The target was a type II toxin-antitoxin system VapC family toxin from Bacteroidota.

Target sequence: MSGNKLLVDTNILIYFLKGESTVVEFLKDKEIFISFITELELLVFPTNNISEETLIKSLIANCRIIQYNEEIKKLTIEIRRNTKVKLPDSIVAATSIFLSIPLVSADKGFSRLKLGNTLIMDLG

Starting nanobody, numbered sequentially along the chain: EVQLLESGGGLVQAGDSLRLSCAASGRTEGIYATGWFRQAPGKEREFVAAIIVFGGSTYYADSVKGRFTISRDNAKNTVYLQMNSLKPEDTAIYYCAASTRLPLSDVTRPSAYDYWGQGTQVTVSS

Folding the sequences together gives this model.
């Protein structure tokens, strides 16, 4: 494992912004990577005011964003063709495999992938 | 830079209510969470309540749950602590605190907060 490096999906980061203690403690002192898909999902996430928009942008600025590339594309196609995982989630899973770092998610659907290392958080 | 000013403290009798206010000024759009802490003589500062800007989630110490309510008025950049059914053991200096750091730390710990008010005294007589 790459030590303290994690790829984190959108829902985990929303729990993080909301201060959920399990997520906050788990991500403490970690280097956080996100897919460009996750960046987009965060930027379009519905917010109630400018302060929440500012917090999302600050969070993104503290993450390492992984852009589309040909290897992620090939991995995404393989995942999408061989599983029932939908395209955005296939891109996220492919990014984790490309980086060889764990994917942290609350979506149990990722656990059915037998590729890479996925850490599922049960947050209720 | 953020400045916090508490108000609303005073001397009340057991069973009474008080509302504390924490007015924030300066770069208030950078505030991600606001908390209330209290310190009685000879004791360490303890967590009372916190409110998270994102989503508005609230957190309370067990000793005040059901009696105290934290709320935020976004238009006034002010956080309130409504303290009902006050007890002599609620006597303390109450401090407002703000966190402007991401990633957001455990909001029940004083180390999560980088700006602090001067405090306001609440005294509850029996």
């Amino acid at each position: 494992m790459s030590g303290n490096k994690l790829l984190v999906d959108t829902n985990i980061l929303i729990y993080f912004l909301k201060g959920e203690s399990t997520v906050v403690e788990f991500l403490k002192d970690k280097e956080i990577f996100i897919s460009f898909i996750t960046e987009l999902e965060l930027l379009v996430f519905p917010t109630n005011n400018i302060s929440e928009e500012t917090l999302i942008k600050s969070l993104i600025a503290n993450c390492r964003i992984i852009q589309y590339n040909e290897e992620i594309k090939k991995l995404t196609i393989e995942i999408r063709r061989n599983t029932k995982v939908k395209l955005p989630d296939s891109i996220v899973a492919a990014t984790s495999i490309f980086l060889s770092i764990p994917l942290v998610s609350a979506d149990k659907g990722f656990s059915r992938l037998k590729l890479g290392n996925t850490l599922i958080m049960d947050l209720g | 830079e953020v400045q916090l000013l508490e108000s609303g403290g005073g001397l009340v009798q057991a069973g009474d209510s008080l509302r504390l206010s924490c007015a924030a000024s300066g770069r208030t759009e950078g505030i991600y969470a606001t908390g209330w802490f209290r310190q009685a003589p000879g004791k360490e500062r303890e967590f009372v309540a916190a409110i998270i800007v994102f989503g508005g989630s609230t957190y309370y110490a067990d000793s005040v749950k059901g009696r105290f309510t934290i709320s935020r008025d976004n238009a006034k950049n002010t956080v309130y602590l409504q303290m009902n059914s006050l007890k002599p053991e609620d006597t303390a200096i109450y401090y407002c605190a703000a966190s402007t750091r991401l990633p957001l730390s455990d909001v029940t710990r004083p180390s999560a907060y980088d700006y602090w008010g001067q405090g306001t005294q609440v005294t509850v007589s029996s």

All structures and binding effects described here were predicted by computer rather than measured.

Introducing Y to I at position 32 and F to Y at position 54 of the binder lowered predicted binding. In the starting design, Y32 in CDR1 rested on the target's L55, while F54 in CDR2 nestled among the target's I14, L17, K18, F45, E52 and I56. A hydroxyl might have been costly in those largely hydrophobic surroundings, but the mutant could not be placed reliably. The starting design remained the current lead.

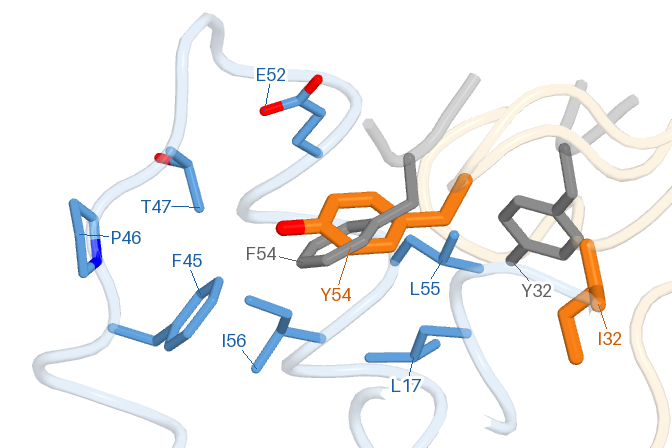
Binder positions 54 (F to Y) and 32 (Y to I) near the target's L17, F45 and L55, with old side chains gray, new ones orange and target residues blue. In every panel, a dashed line is a polar contact in that particular model; a bond that most other predictions lack is treated as absent in the text.

Once Y to T at position 32 and F to L at position 54 were in the sequence, predicted affinity was lower. No trustworthy complex emerged. Both substitutions removed aromatic rings, perhaps leaving too little surface against the target's L55 and the patch around F45.

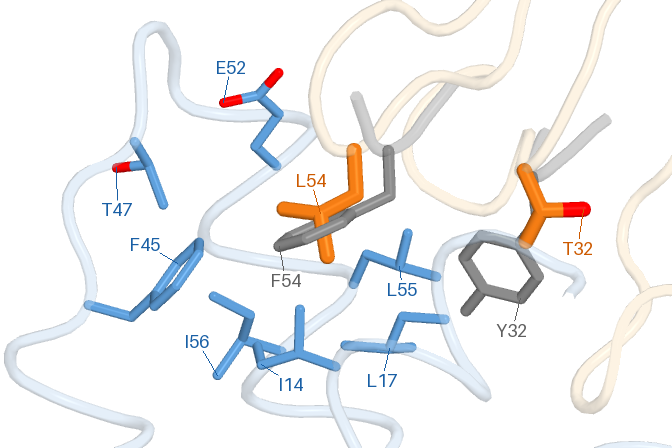
F to L at 54 and Y to T at 32, near the target's I14, F45 and L55.

The computed verdict on S to V at position 57 and P to R at position 103 was reduced binding. The binder's S57 had only grazed the target's K18, and P103 in CDR3 had leaned on the target's F16. The mutant's placement was uncertain, though a charged arginine may have suited that hydrophobic neighbor poorly.

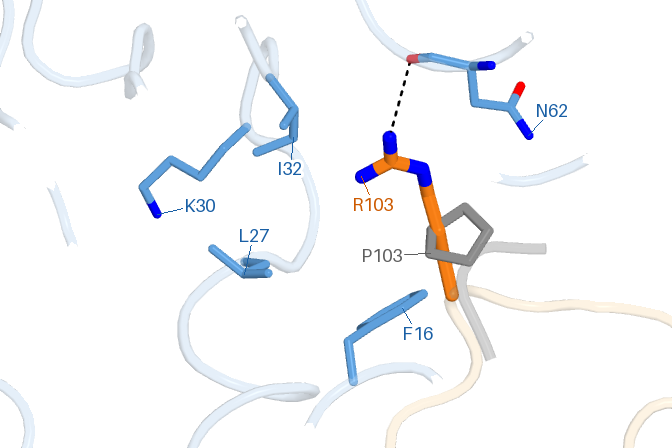
P to R at 103, near the target's F16, L27 and I32.

The predicted effect of S to R at position 57 and P to W at position 103 was favorable. The binder's R57 formed a salt bridge with the target's E20, and W103 laid a broad ring against the target's F16, although binder F54 lost touch with I14. Either the charge pairing or the larger hydrophobic surface could have helped. This mutant became the current lead.

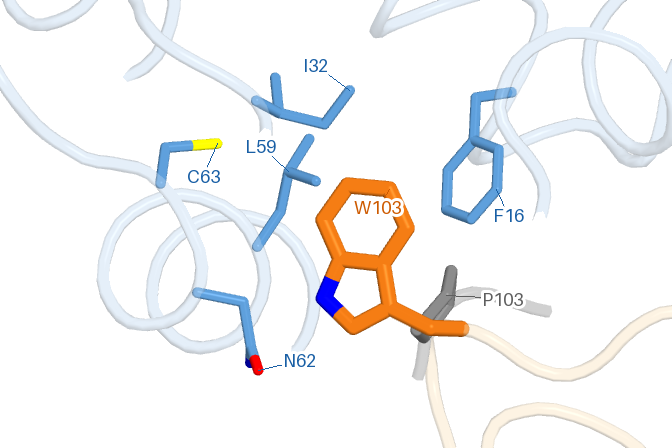
P to W at 103, near the target's F16, I32 and L59.

Introducing I to Y at position 52, L to F at position 102 and L to A at position 104 greatly raised predicted binding. The binder's I52 had by then only skimmed the target's L17 and K18, whereas Y52 lay against K18 and G19. Binder F102 kept the leucine's contacts with the target's F16 and L59 and added L55, S58 and N62, while A104 stayed peripheral. Elsewhere, binder Y32 traded a hydrogen bond to the F16 backbone for packing on that residue, V53 reached the target's S51, and F54 regained I14. The new rings plausibly covered the surface better, and all three substitutions entered the current lead.

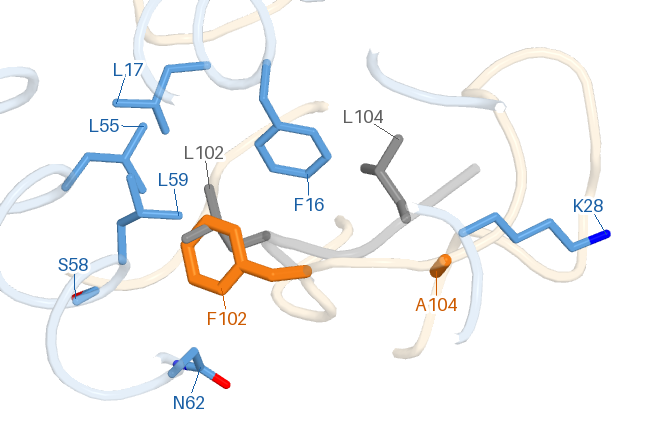
L to F at 102 and L to A at 104, near the target's F16, K28 and L59.

With I to L at position 31, F to I at position 54 and D to V at position 106, predicted affinity was lower. Binder position 31 remained marginal, and V106 replaced a like-charge approach to the target's E25 with packing on V24 and E25. However, I54 gained the target's L55 while losing I14, F45, T47 and I56, and binder G55 lost its backbone hydrogen bond to E52. The shorter reach at 54 probably outweighed any relief of repulsion.

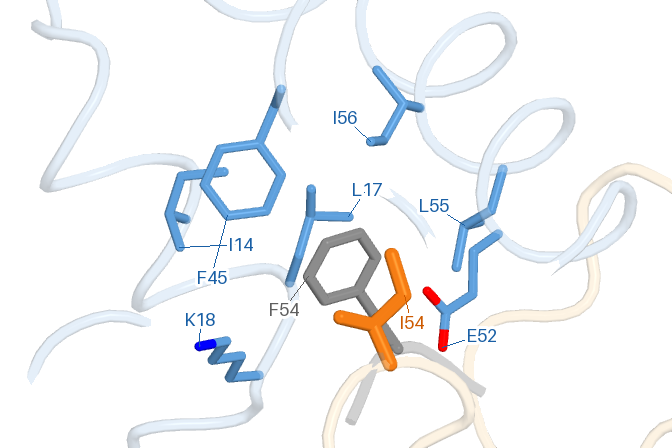
F to I at 54, near the target's I14, F45 and I56.

The modelled verdict on Y to F at position 32 and W to L at position 103 was sharply reduced binding. In the current lead, Y32 touched the target's F16 and L55, and W103 sat among the target's L13, F16, L27, I32, L59 and C63, hydrogen bonding to the backbones of D29 and N62. The mutant had no dependable pose. Leucine could have underfilled that pocket, though the lost tyrosine hydroxyl might also have mattered.

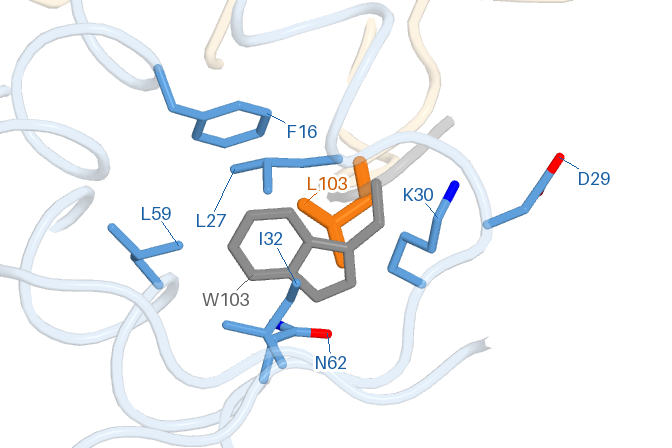
W to L at 103, near the target's F16, L27 and L59.

The computed effect of Y to V at position 52 and W to P at position 103 was strongly unfavorable. No convincing arrangement was found. Valine presumably offered less cover for the target's K18 and G19, and proline, though present in the starting design, lacked tryptophan's bulk and hydrogen bond donors.

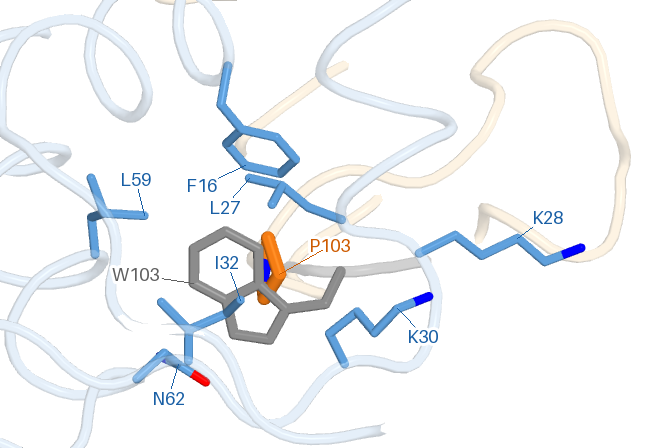
W to P at 103, overlaid on the earlier pose near the target's F16, L27 and I32.

Introducing F to I at position 54 and F to L at position 102 greatly lowered predicted binding. The binder's rings had covered the target's patch around L17 and F45 and its helix from L55 to N62. The mutant's position was unresolved, but hydrophobicity without the size and flatness of those rings seemed insufficient.

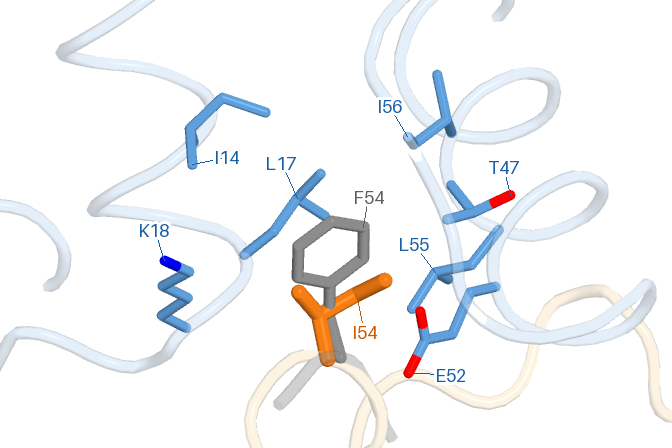
F to I at 54, near the target's L17, T47 and I56.

Once F to M at position 102, W to N at position 103 and A to I at position 104 were in place, predicted affinity was far lower. Binder M102 held the target's F16, L55 and L59 but lost S58 and N62. The small, polar N103 merely brushed the target's F16 and V24, without the tryptophan's hydrogen bonds, and I104 added little. Binder Y32 also lost F16. Vacating the pocket was the likeliest main cost.

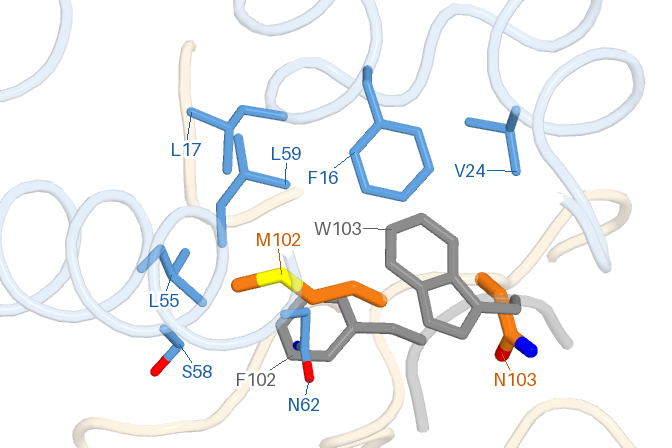
W to N at 103 and F to M at 102, with the old binder overlaid on the new pose near the target's F16 and L59.

The predicted verdict on I to V at position 31 and G to Y at position 55 was reduced binding. Binder V31 stayed at the fringe of the target's L55. Binder Y55 kept the backbone hydrogen bond to the target's E52, packed on K18 and E52, and bonded to the P46 backbone, while neighboring F54 lost T47. These mostly added contacts did not explain the decline.

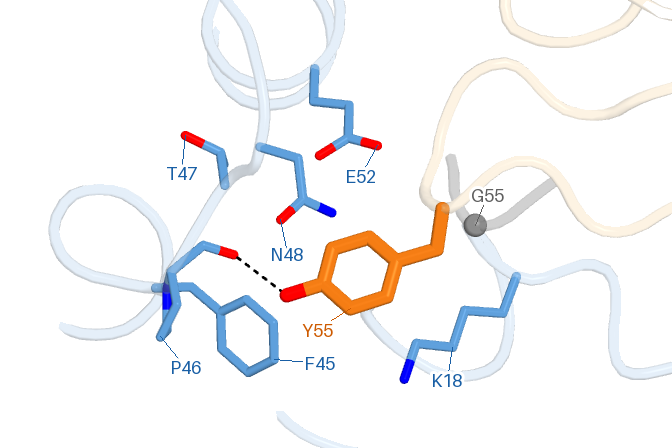
G to Y at 55, near the target's K18, P46 and E52.

The modelled effect of E to P at position 29 and W to Y at position 103 was strongly unfavorable. Binder E29 had rested on the target's T54, and the mutant gave no reliable complex. Proline might have distorted CDR1, or tyrosine's single ring might have fitted the tryptophan pocket poorly.

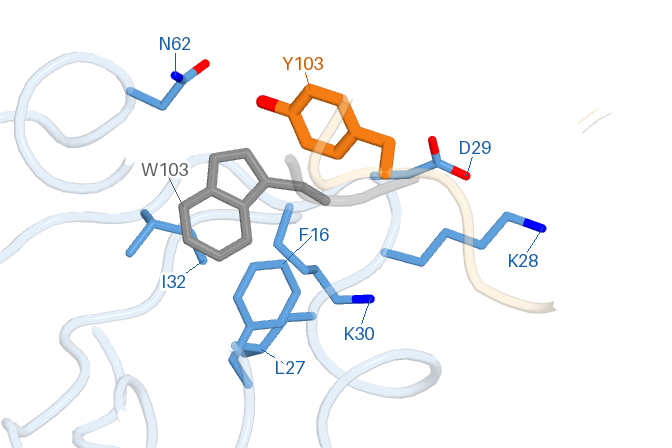
W to Y at 103, near the target's F16, D29 and I32.

Introducing Y to F at position 32, W to L at position 103 and S to Q at position 105 sharply lowered predicted binding. The first two substitutions had already fared badly together. Lengthening binder residue 105, which had only grazed the target's K28, did not restore a credible pose.

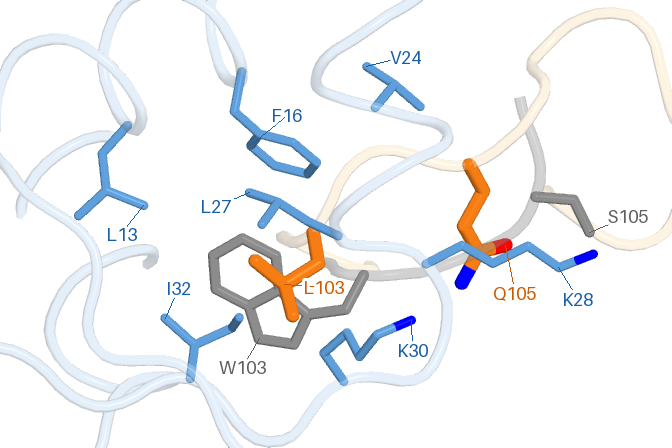
W to L at 103 and S to Q at 105, overlaid on the earlier pose near the target's F16 and K28.

With Y to N at position 32, Y to L at position 59 and S to I at position 105, expected affinity was much lower. The complex was too uncertain to read. Asparagine offered little hydrophobic surface for the target's F16 and L55, and leucine could not reproduce binder Y59's side-chain hydrogen bond to the target's G19 backbone, so either loss might have contributed.

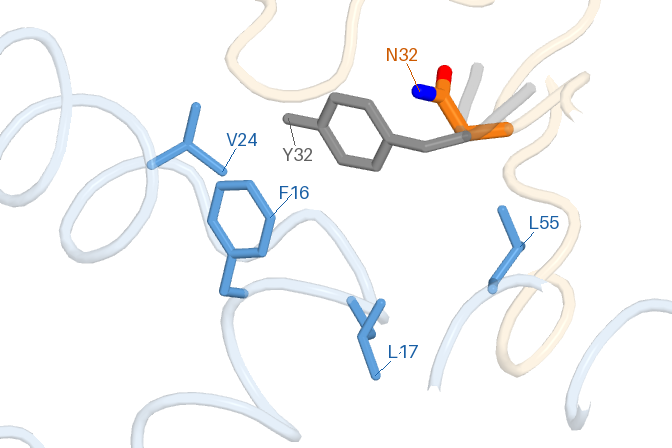
Y to N at 32, near the target's F16 and L55.

The computed verdict on A to V at position 104, S to T at position 105 and D to Y at position 106 was greatly reduced binding. The original binder residues had made only light or like-charge contacts with the target's V24, E25 and K28. No firm pose resulted, but every replacement was larger, so crowding was a possible cause.

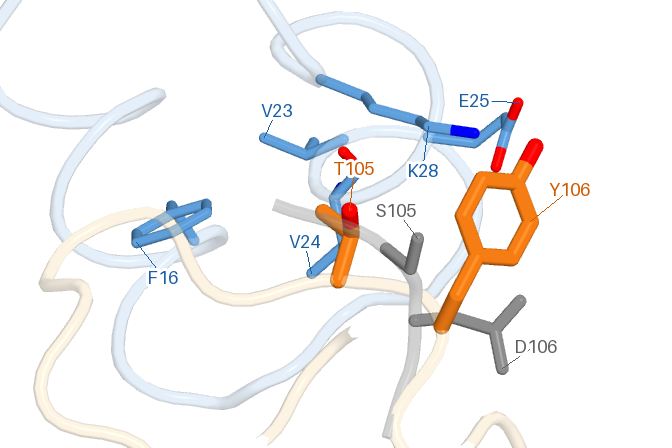
D to Y at 106 and S to T at 105, overlaid on the earlier pose near the target's V24, E25 and K28.

The predicted effect of V to L at position 53 and F to L at position 102 was strongly unfavorable. Binder V53 had fitted against the target's S51 and L55, beside the helical surface covered by F102. The mutant could not be positioned with confidence, but the result again suggested that the ring at 102 mattered.

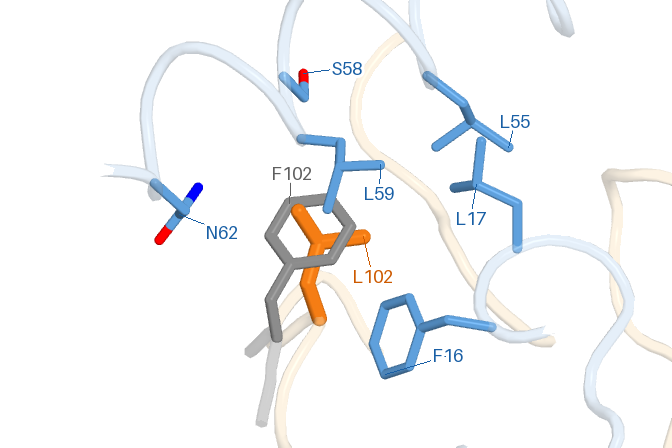
F to L at 102, near the target's F16, L55 and L59.

Introducing S to G at position 105 and T to R at position 108 raised predicted binding. The new residues made only glancing contacts, G105 with the target's V24, E25 and K28, and R108 with S21. However, binder D106 gained a backbone hydrogen bond to the target's E25, and binder R109 formed a salt bridge with it, while V53 lost S51 and F54 lost I14. Glycine's flexibility or the added positive charge may have helped CDR3 settle against E25. This mutant became the current lead.

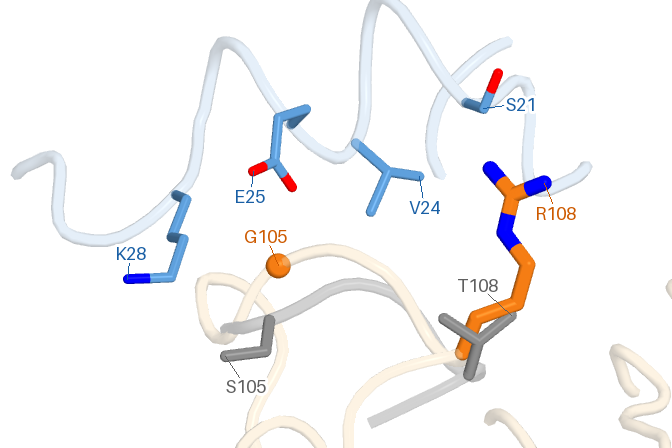
S to G at 105 and T to R at 108, near the target's S21, E25 and K28.

Once I to W at position 31, Y to H at position 52 and F to E at position 54 were in the sequence, predicted affinity was far lower. No reliable pose remained to inspect. Glutamate would have put a negative charge in a largely hydrophobic site beside the target's E52, though added bulk at 31 or a smaller ring against K18 and G19 could also have hurt.

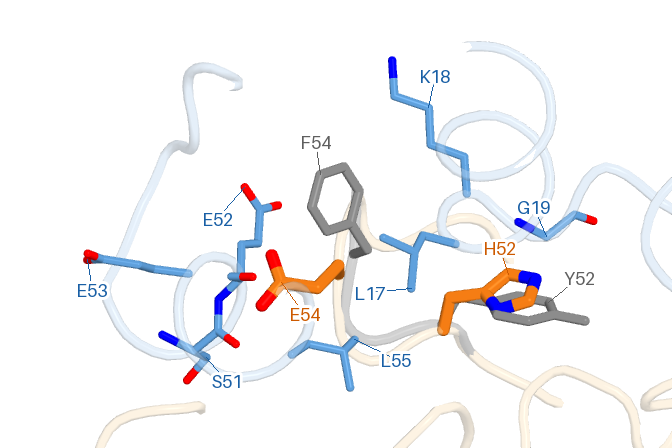
F to E at 54 and Y to H at 52, overlaid on the earlier pose near the target's K18, G19 and E52.

The best design overall carried Y52, R57, F102, W103, A104, G105 and R108. It was predicted to bind far better than the starting nanobody, with a confidently modelled interface.

Final sequence: EVQLLESGGGLVQAGDSLRLSCAASGRTEGIYATGWFRQAPGKEREFVAAIYVFGGRTYYADSVKGRFTISRDNAKNTVYLQMNSLKPEDTAIYYCAASTRFWAGDVRRPSAYDYWGQGTQVTVSS

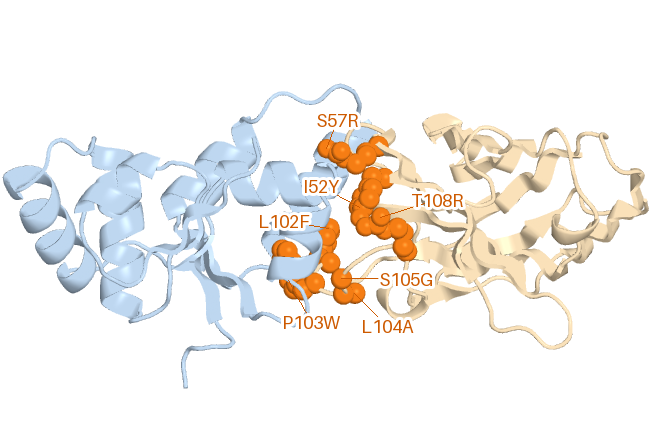
The final complex, with the target pale blue, the binder pale orange and side chains differing from the start as orange spheres.

The predictions favored large aromatic side chains on this target's hydrophobic surfaces, although substitutions always came in groups and none was isolated. The binder's W103 filled the pocket lined by the target's L13, F16, L27, I32 and L59, F102 covered the adjacent helix, and F54 occupied the patch around L17, F45 and I56. Tyrosines suited binder position 32, against the target's F16 and L55, and position 52, over K18 and G19.

Around this core, the models favored hydrogen bonds from binder R57 and Y59 to the target backbone at K18, G19 and S21, R57's earlier salt bridge to E20 having lapsed. They also favored glycine at binder position 55, small residues at 104 and 105, and an arginine at 109 paired with the target's E25. The predictions argued against shrinking the core rings, putting polar or charged groups in their place, or adding bulk across binder positions 104 to 106.